# Nanobody substitutions against an archaeal hemerythrin-like protein

The target was a hemerythrin-like domain-containing protein from Archaea.

Target sequence: MKPRDLPIKELIEKLKEEHASLPAIIDDAVITYKTGNLSGAFPVIAEVRETLSQHIIDEESVLLKLLIEKIGKEASEPYIKILQEHTKIMKLVEQSVESTYTGWTETEPNLNLLKETLAQHHKQEEDELFPKVLSLL

Starting nanobody, numbered sequentially along the chain: QVQLVESGGGLVQAGDSLRLSCAASGRTVSFSTMGWFRQAPGKERERVASINEDGSYTDYADSVKGRFTISRDNAKRTLYLQMNTLKPEDTAVYYCAALDDDWDVYWGQGTQVTVSS

Predicted starting complex, target first:
């Protein structure tokens, strides 16, 4: 999967849009399942994984690269720590997808933890990472 | 007690438009996501459209994309579905559903939409 080819300011706006849409996609999967349509819920959960995978690649390969080029690795360290949370996030995503094969009893807690983890992570990106990148343009 | 009540269904001809409404009444509950679902006789219930709390995210089933528009008015606690260019295949009972912050689901009773050829 390759990073999206957008101007960095435009890419950040897209990433912010995805911060709003990802919890909505998770809720959409939940309402779909709880309304009795399990077969319809799985594609929605897969959309979460696809969206988040592309989102993470853009942040790590475009935004972090710019930071290191502009201010060096040492000064970039606080932002690198924010992005290191992506390992935990992707593990939760994969656990959420895999648990759909064992049942909703395991899936719902995984999706809940994912949604909470994303909210905290995305707040750090919007408060710290994105403003820093924008200031270097 | 929270109730969702659908309205706006009816009998129309192919090519016609209808607007469905779903009004919430009773205790004030904040809904994170709301959606429209439909079920035709002998078929599984399917998701038609969904919308998040501030309307920034919407999603549509492929079969209705470009023809139907979901919207919500949080001040009126009402969900809408504008259905344009109706087809006989759209014939179903349409249900409103809402999800609160604890992921509890609330349902409406349904409203019948019948599209004759």
């Amino acid at each position: 999967m390759k990073p999206r080819d957008l101007p960095i300011k435009e890419l950040i706006e897209k990433l912010k849009e995805e911060h709003a849409s990802l919890p909505a996609i998770i809720d959409d999967a939940v309402i779909t399942y709880k309304t009795g349509n399990l077969s319809g819920a799985f594609p929605v959960i897969a959309e979460v994984r696809e969206t988040l995978s592309q989102h993470i690649i853009d942040e790590e390969s475009v935004l972090l690269k710019l930071l290191i080029e502009k201010i060096g690795k040492e000064a970039s360290e606080p932002y690198i720590k924010i992005l290191q949370e992506h390992t935990k996030i992707m593990k939760l995503v994969e656990q959420s997808v895999e648990s759909t094969y064992t049942g909703w009893t395991e899936t719902e807690p995984n999706l809940n933890l994912l949604k909470e983890t994303l909210a905290q992570h995305h707040k750090q990106e919007e408060d710290e990472l994105f403003p820093k990148v924008l200031s270097l343009l | 007690q929270v109730q969702l009540v659908e309205s706006g269904g009816g009998l129309v001809q192919a090519g016609d438009s209808l607007r469905l409404s779903c009004a919430a009444s009773g205790r004030t509950v904040s809904f994170s996501t709301m959606g429209w679902f439909r079920q035709a006789p002998g078929k599984e219930r399917e998701r038609v459209a969904s919308i998040n709390e501030d309307g920034s995210y919407t999603d549509y089933a492929d079969s209705v994309k470009g023809r139907f528009t979901i919207s919500r008015d949080n001040a009126k606690r009402t969900l809408y579905l504008q259905m344009n260019t109706l087809k006989p295949e759209d014939t179903a009972v349409y249900y409103c559903a809402a999800l609160d912050d604890d992921w509890d689901v609330y349902w409406g009773q349904g409203t019948q939409v019948t599209v004759s050829s």

All structures were computed, and every gain, loss or tie in binding was a prediction rather than a measurement.

## CDR3 and CDR2 against the target helices

The first design, A97S in CDR3, was predicted to bind much more weakly than the starting sequence. The nanobody's A97 had rested against target I31, whereas serine only grazed it. Nanobody R45 also lost its hydrogen bond to the backbone of target T35. A hydroxyl may have been a poor fit beside the nonpolar isoleucine, and alanine stayed.

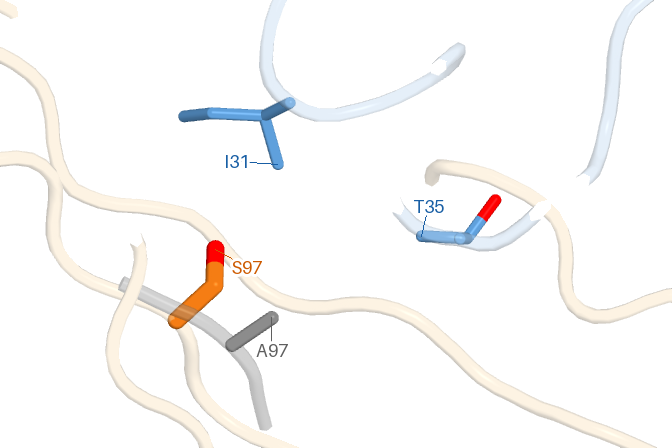
A97S near target I31 and T35, with the old side chain in gray, the new one in orange and target residues in blue. In every panel, a dashed line is a polar contact in that particular model; the discussion ignores those that don't recur across predictions.

D59R+L99I gave tighter predicted binding and became the parent sequence. In CDR2, D59 had placed a negative charge near two acidic target residues, D28 and E47. Arginine formed salt bridges with both and also touched target V44. In CDR3, I99 met the same target residues as leucine had: D27, V30 and I31. Turning repulsion into attraction was the likelier explanation, but this design alone could not separate the two substitutions.

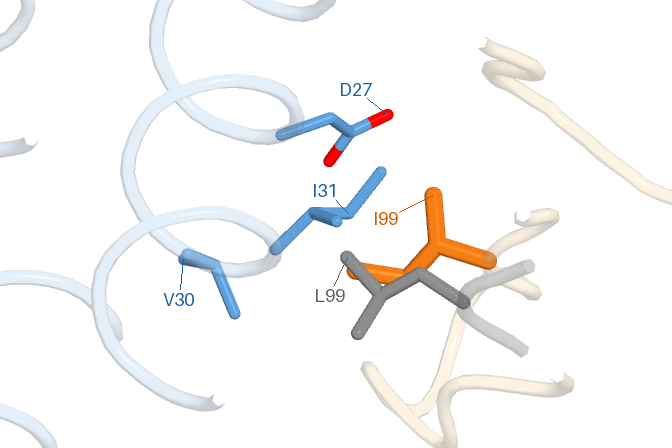
L99I beside target D27, V30 and I31.

With V105H in CDR3, the nanobody was predicted to bind far more weakly. Valine had touched target I31, while histidine lay against target V30 and K34. Nearby, nanobody W103 lost its hydrogen bonds to target D27 and K34. The larger side chain may have unsettled the loop in this parent sequence, and it was not kept.

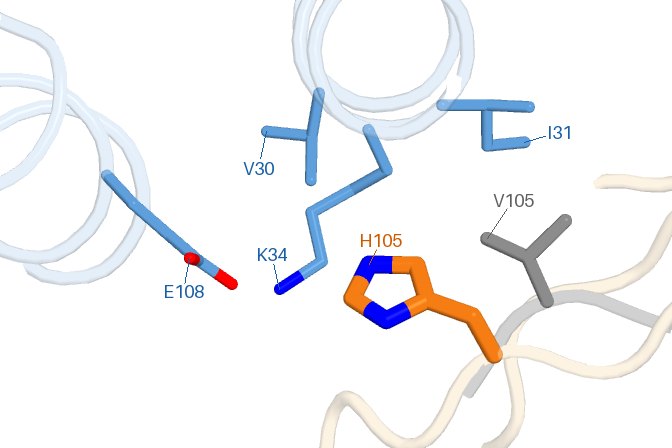
V105H with target V30, I31, K34 and E108.

W103Y, also in CDR3, left predicted binding about the same. Tryptophan had reached across target I26, V30, W104, L111, N112 and K115, with a hydrogen bond to D27 and another from its own backbone to K34. Tyrosine retained only the contacts with N112 and K115. The contacts did not explain why losing so much cost so little. The parent sequence kept W103.

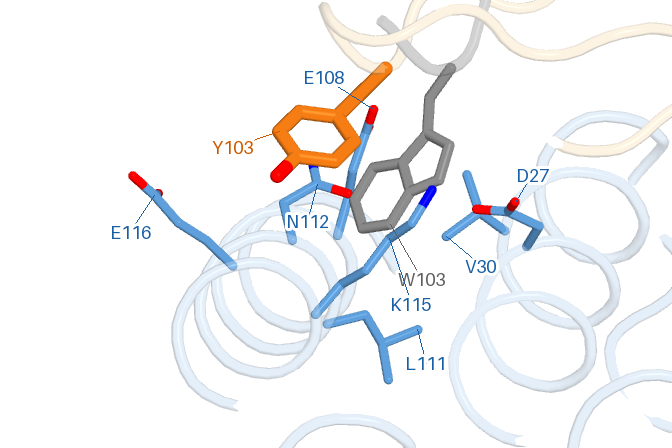
W103Y among target D27, V30, E108, L111, N112, K115 and E116.

Predicted binding was also essentially unchanged by D101E. The backbone of this CDR3 aspartate had formed a hydrogen bond with target K115, and the glutamate made no lasting contact with the target. That bond apparently contributed little, and D101 remained.

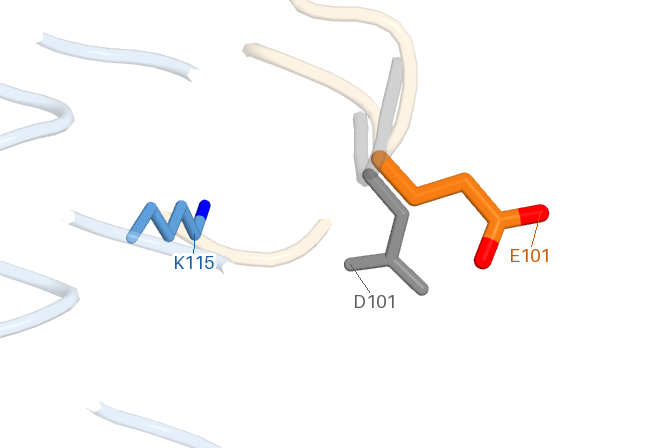
D101E near target K115.

## Position 59 and the acidic patch

The R59I design was predicted to bind more weakly. Isoleucine lay against target I25 and D28, but it could not reproduce arginine's salt bridges to D28 and E47. Nanobody Y57 also lost touch with target A24. Nonpolar contact seemed an inadequate replacement for a positive charge here.

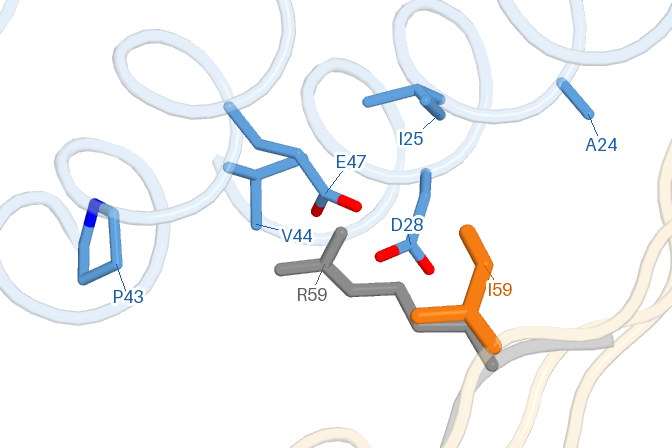
R59I with target A24, I25, D28, P43, V44 and E47.

Restoring the original aspartate with R59D likewise weakened predicted binding. The salt bridges disappeared, and D59 found no stable partner on the target. Because I99 was still present, this comparison isolated position 59 and showed that arginine was favored over aspartate, probably because it complemented the acidic patch. R59 stayed.

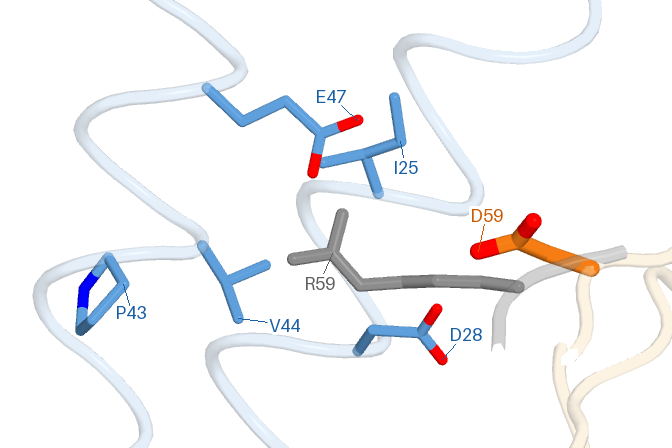
R59D with target I25, D28, P43, V44 and E47.

## The helix face from A24 to T35

T33M in CDR1 was predicted to bind more tightly, and it was carried forward. Threonine had touched target D27 and formed a hydrogen bond with it. Methionine gave up that bond but stretched across target A24, D27, D28 and I31. In the nanobody framework, F37 and R45 regained their hold on target T35, and the R47 backbone formed a hydrogen bond with target N37. A long, flexible, nonpolar side chain seemed to fill this space better than a short polar one.

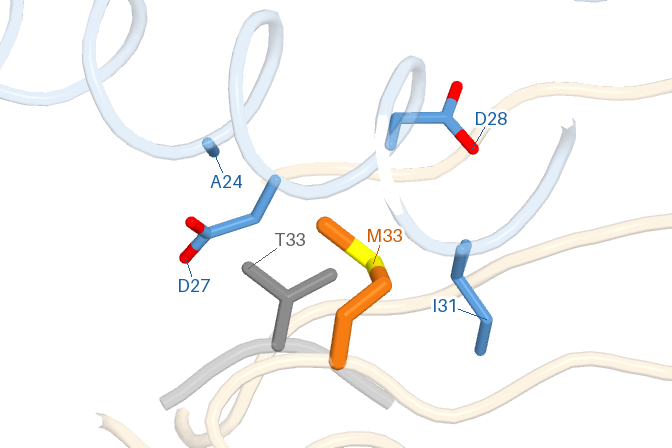
T33M against target A24, D27, D28 and I31.

V105D made no appreciable difference to predicted binding. Aspartate preserved valine's contact with target K34 and added a salt bridge to it, while nanobody R45 lost its hydrogen bond to the target T35 backbone. The changes may have offset each other, or the charge pair may have gained little over interactions with water. Valine was retained.

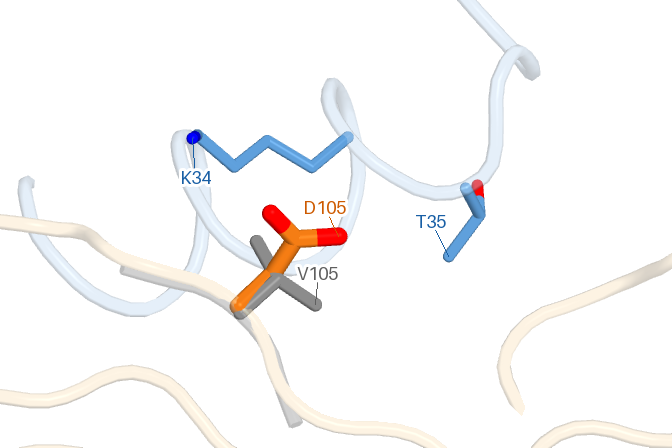
V105D beside target K34 and T35.

For S32H+M33K, both in CDR1, the prediction was much weaker binding. In the parent sequence, S32 formed a hydrogen bond with target D27 and M33 covered the patch from A24 to I31. The new design could not be placed reliably on the target, so its contacts could not be read. Histidine's bulk or lysine's charge might have been responsible, and neither was adopted.

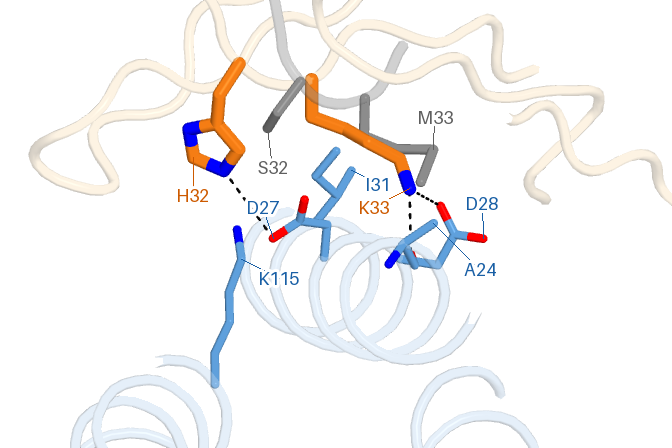
S32H+M33K with target A24, D27, D28, I31 and K115.

The CDR2 substitution S50A was predicted to bind about as well as the parent sequence. Serine's hydroxyl had formed a hydrogen bond with target D28, which alanine hardly reached. The bond looked dispensable, perhaps because D28 had other partners on the nanobody. With nothing gained, S50 stayed.

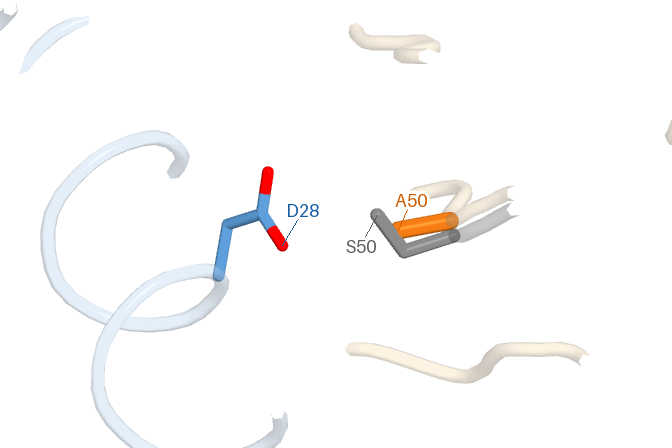
S50A next to target D28.

V105H, now made in the parent sequence carrying M33, was predicted to bind more tightly and was kept. Valine had touched only target K34, whereas histidine touched both K34 and T35 and formed a hydrogen bond with T35. Nanobody F37 gained contact with target G36, nanobody A97 reached target T35, and nanobody E44 formed a hydrogen bond with target N37.

The same substitution had been strongly unfavorable earlier, and the two parent sequences differed only by T33M. Methionine may have seated the nanobody so that histidine could reach T35 without disturbing W103.

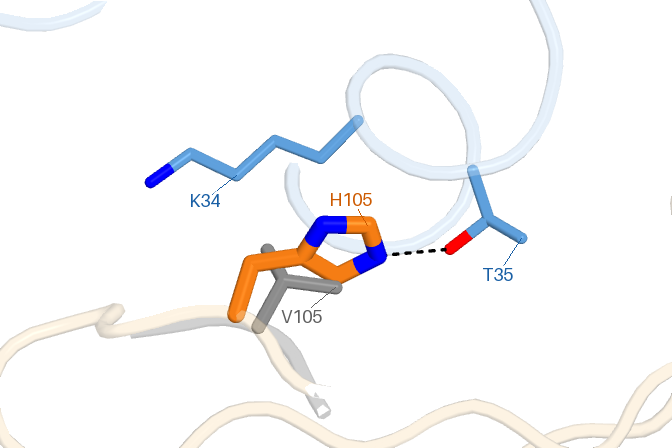
V105H beside target K34 and T35.

## CDR1, CDR2 and CDR3 around target I25 and I31

G35N, at the end of CDR1, led to far weaker predicted binding. The nanobody's G35 had only brushed target I31, and with asparagine there was no dependable model of the complex. Glycine may have mattered by leaving room or by permitting a particular backbone shape. It stayed in place.

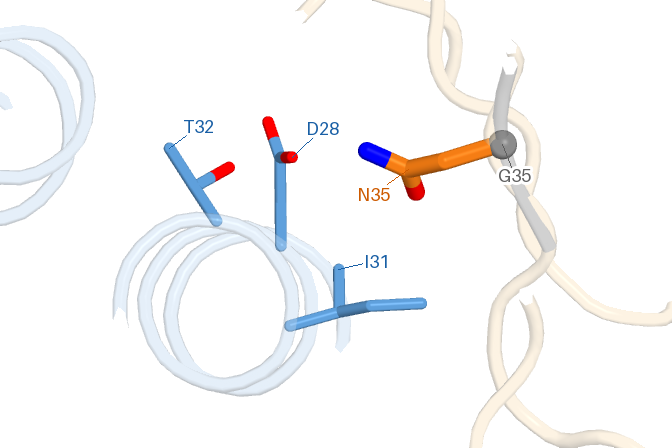
G35N near target D28, I31 and T32.

Y57W in CDR2 neither tightened nor weakened predicted binding appreciably. Tyrosine had lain across target A24, I25 and D28 and formed a hydrogen bond with D28. Tryptophan lost the bond but covered the same residues and extended to target S21. Nanobody E44 also gained hydrogen bonds to the backbone of target L38 and S39. Either aromatic ring appeared to suit this surface, and Y57 was retained.

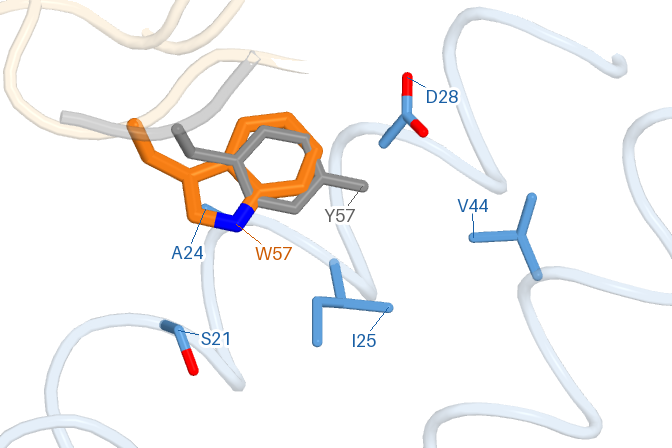
Y57W over target S21, A24, I25, D28 and V44.

A design with G35P was predicted to bind much more weakly. Proline made fuller contact with target I31 than glycine had, but nanobody F37 lost I31 and G36 on the target, and nanobody E44 lost its bond to target N37. Together with the asparagine result, this suggested that the site had little tolerance for added bulk or altered backbone geometry. Glycine remained.

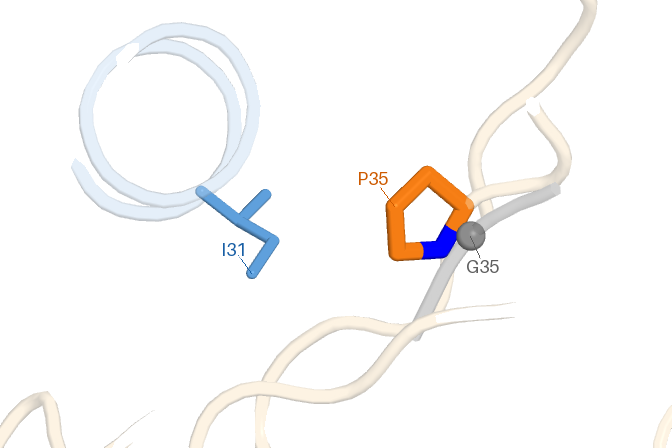
G35P beside target I31.

Y57D+H105N also sharply weakened predicted binding and was set aside. D57 touched only target A24, giving up tyrosine's contacts with I25 and D28 and bringing a negative charge toward the acidic patch. N105 kept the contact with target K34 and the hydrogen bond to T35, though it lay less closely against T35. Nanobody R59 regained a salt bridge to target D28 that the parent sequence no longer had, but this did not compensate. Losing the aromatic ring was a plausible cause, although neither substitution was tested alone.

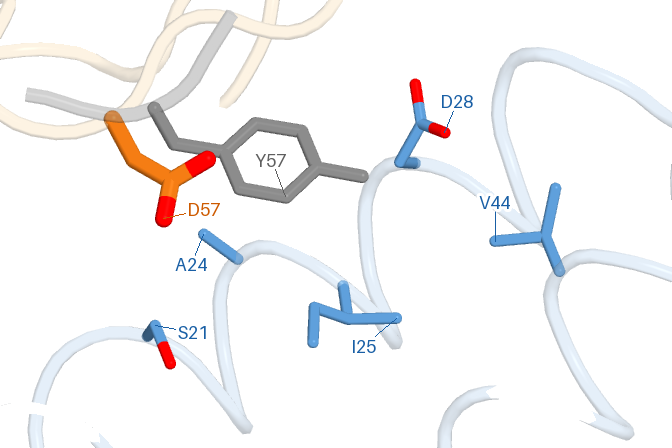
Y57D with target S21, A24, I25, D28 and V44.

Much weaker binding was predicted for S32H+A97L. H32 lost serine's hydrogen bond to target D27 and only skimmed D27 and K115. L97 touched target I31 but lost alanine's contact with T35. The hydrogen bonds from nanobody H105 to target T35 and from nanobody E44 to target N37 also disappeared. Either larger side chain could have shifted the interface, and neither was kept.

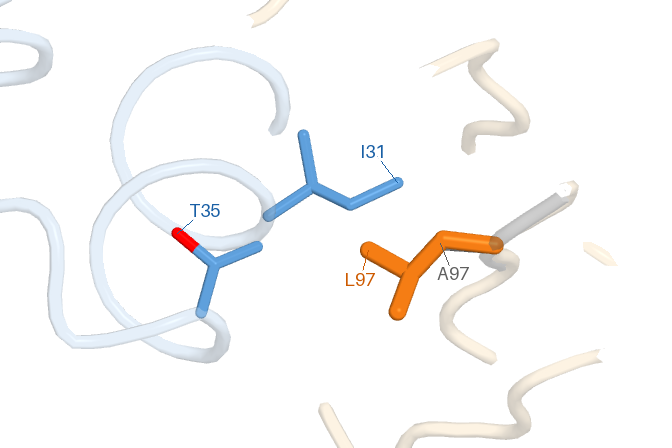
A97L near target I31 and T35.

## The whole interface

The best design carried T33M+D59R+L99I+V105H. It was predicted to bind far more tightly than the starting nanobody, and its interface was modelled with confidence.

Final sequence: QVQLVESGGGLVQAGDSLRLSCAASGRTVSFSMMGWFRQAPGKERERVASINEDGSYTRYADSVKGRFTISRDNAKRTLYLQMNTLKPEDTAVYYCAAIDDDWDHYWGQGTQVTVSS

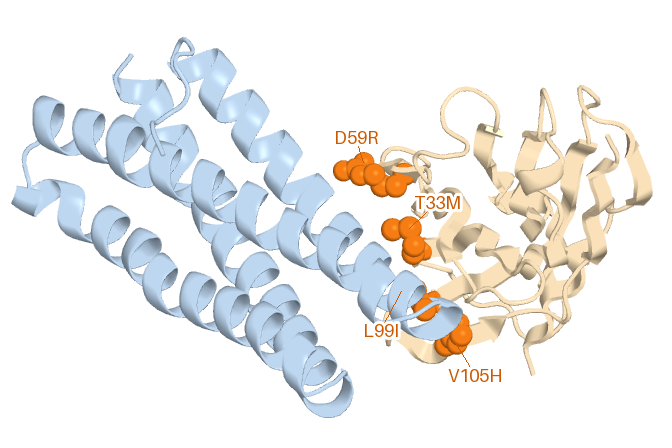
The final complex, with the target in pale blue, the nanobody in pale orange and the side chains that differ from the start as orange spheres.

The predictions favored nonpolar coverage of the target helix around I31, supplied by nanobody M33, F37, A97 and I99. Methionine was preferred to threonine at position 33, while isoleucine at 99 was never shown to beat leucine. Nanobody position 57 appeared to suit an aromatic ring over target A24 and I25.

Near the acidic patch, they favored a positive charge at nanobody position 59. In the final model, R59 paired with target E47 and nanobody R47 paired with target D28. At the end of the helix, histidine at nanobody position 105 reached target T35, but it was favored only with M33 present. Nanobody E44 and R45 added hydrogen bonds around target T35 and N37.

Nanobody W103 made broad contact, yet tyrosine served about as well, and positions 50 and 101 also tolerated conservative changes. The predictions argued against replacing the nanobody's G35 or A97, and against an acidic or nonpolar residue at 59. S32H, M33K, Y57D, A97L and H105N appeared only in unfavorable pairs, so the case against each was less certain. Overall, the models favored close nonpolar contact along the helix, complementary charge beside it, and small nanobody residues at positions 35 and 97.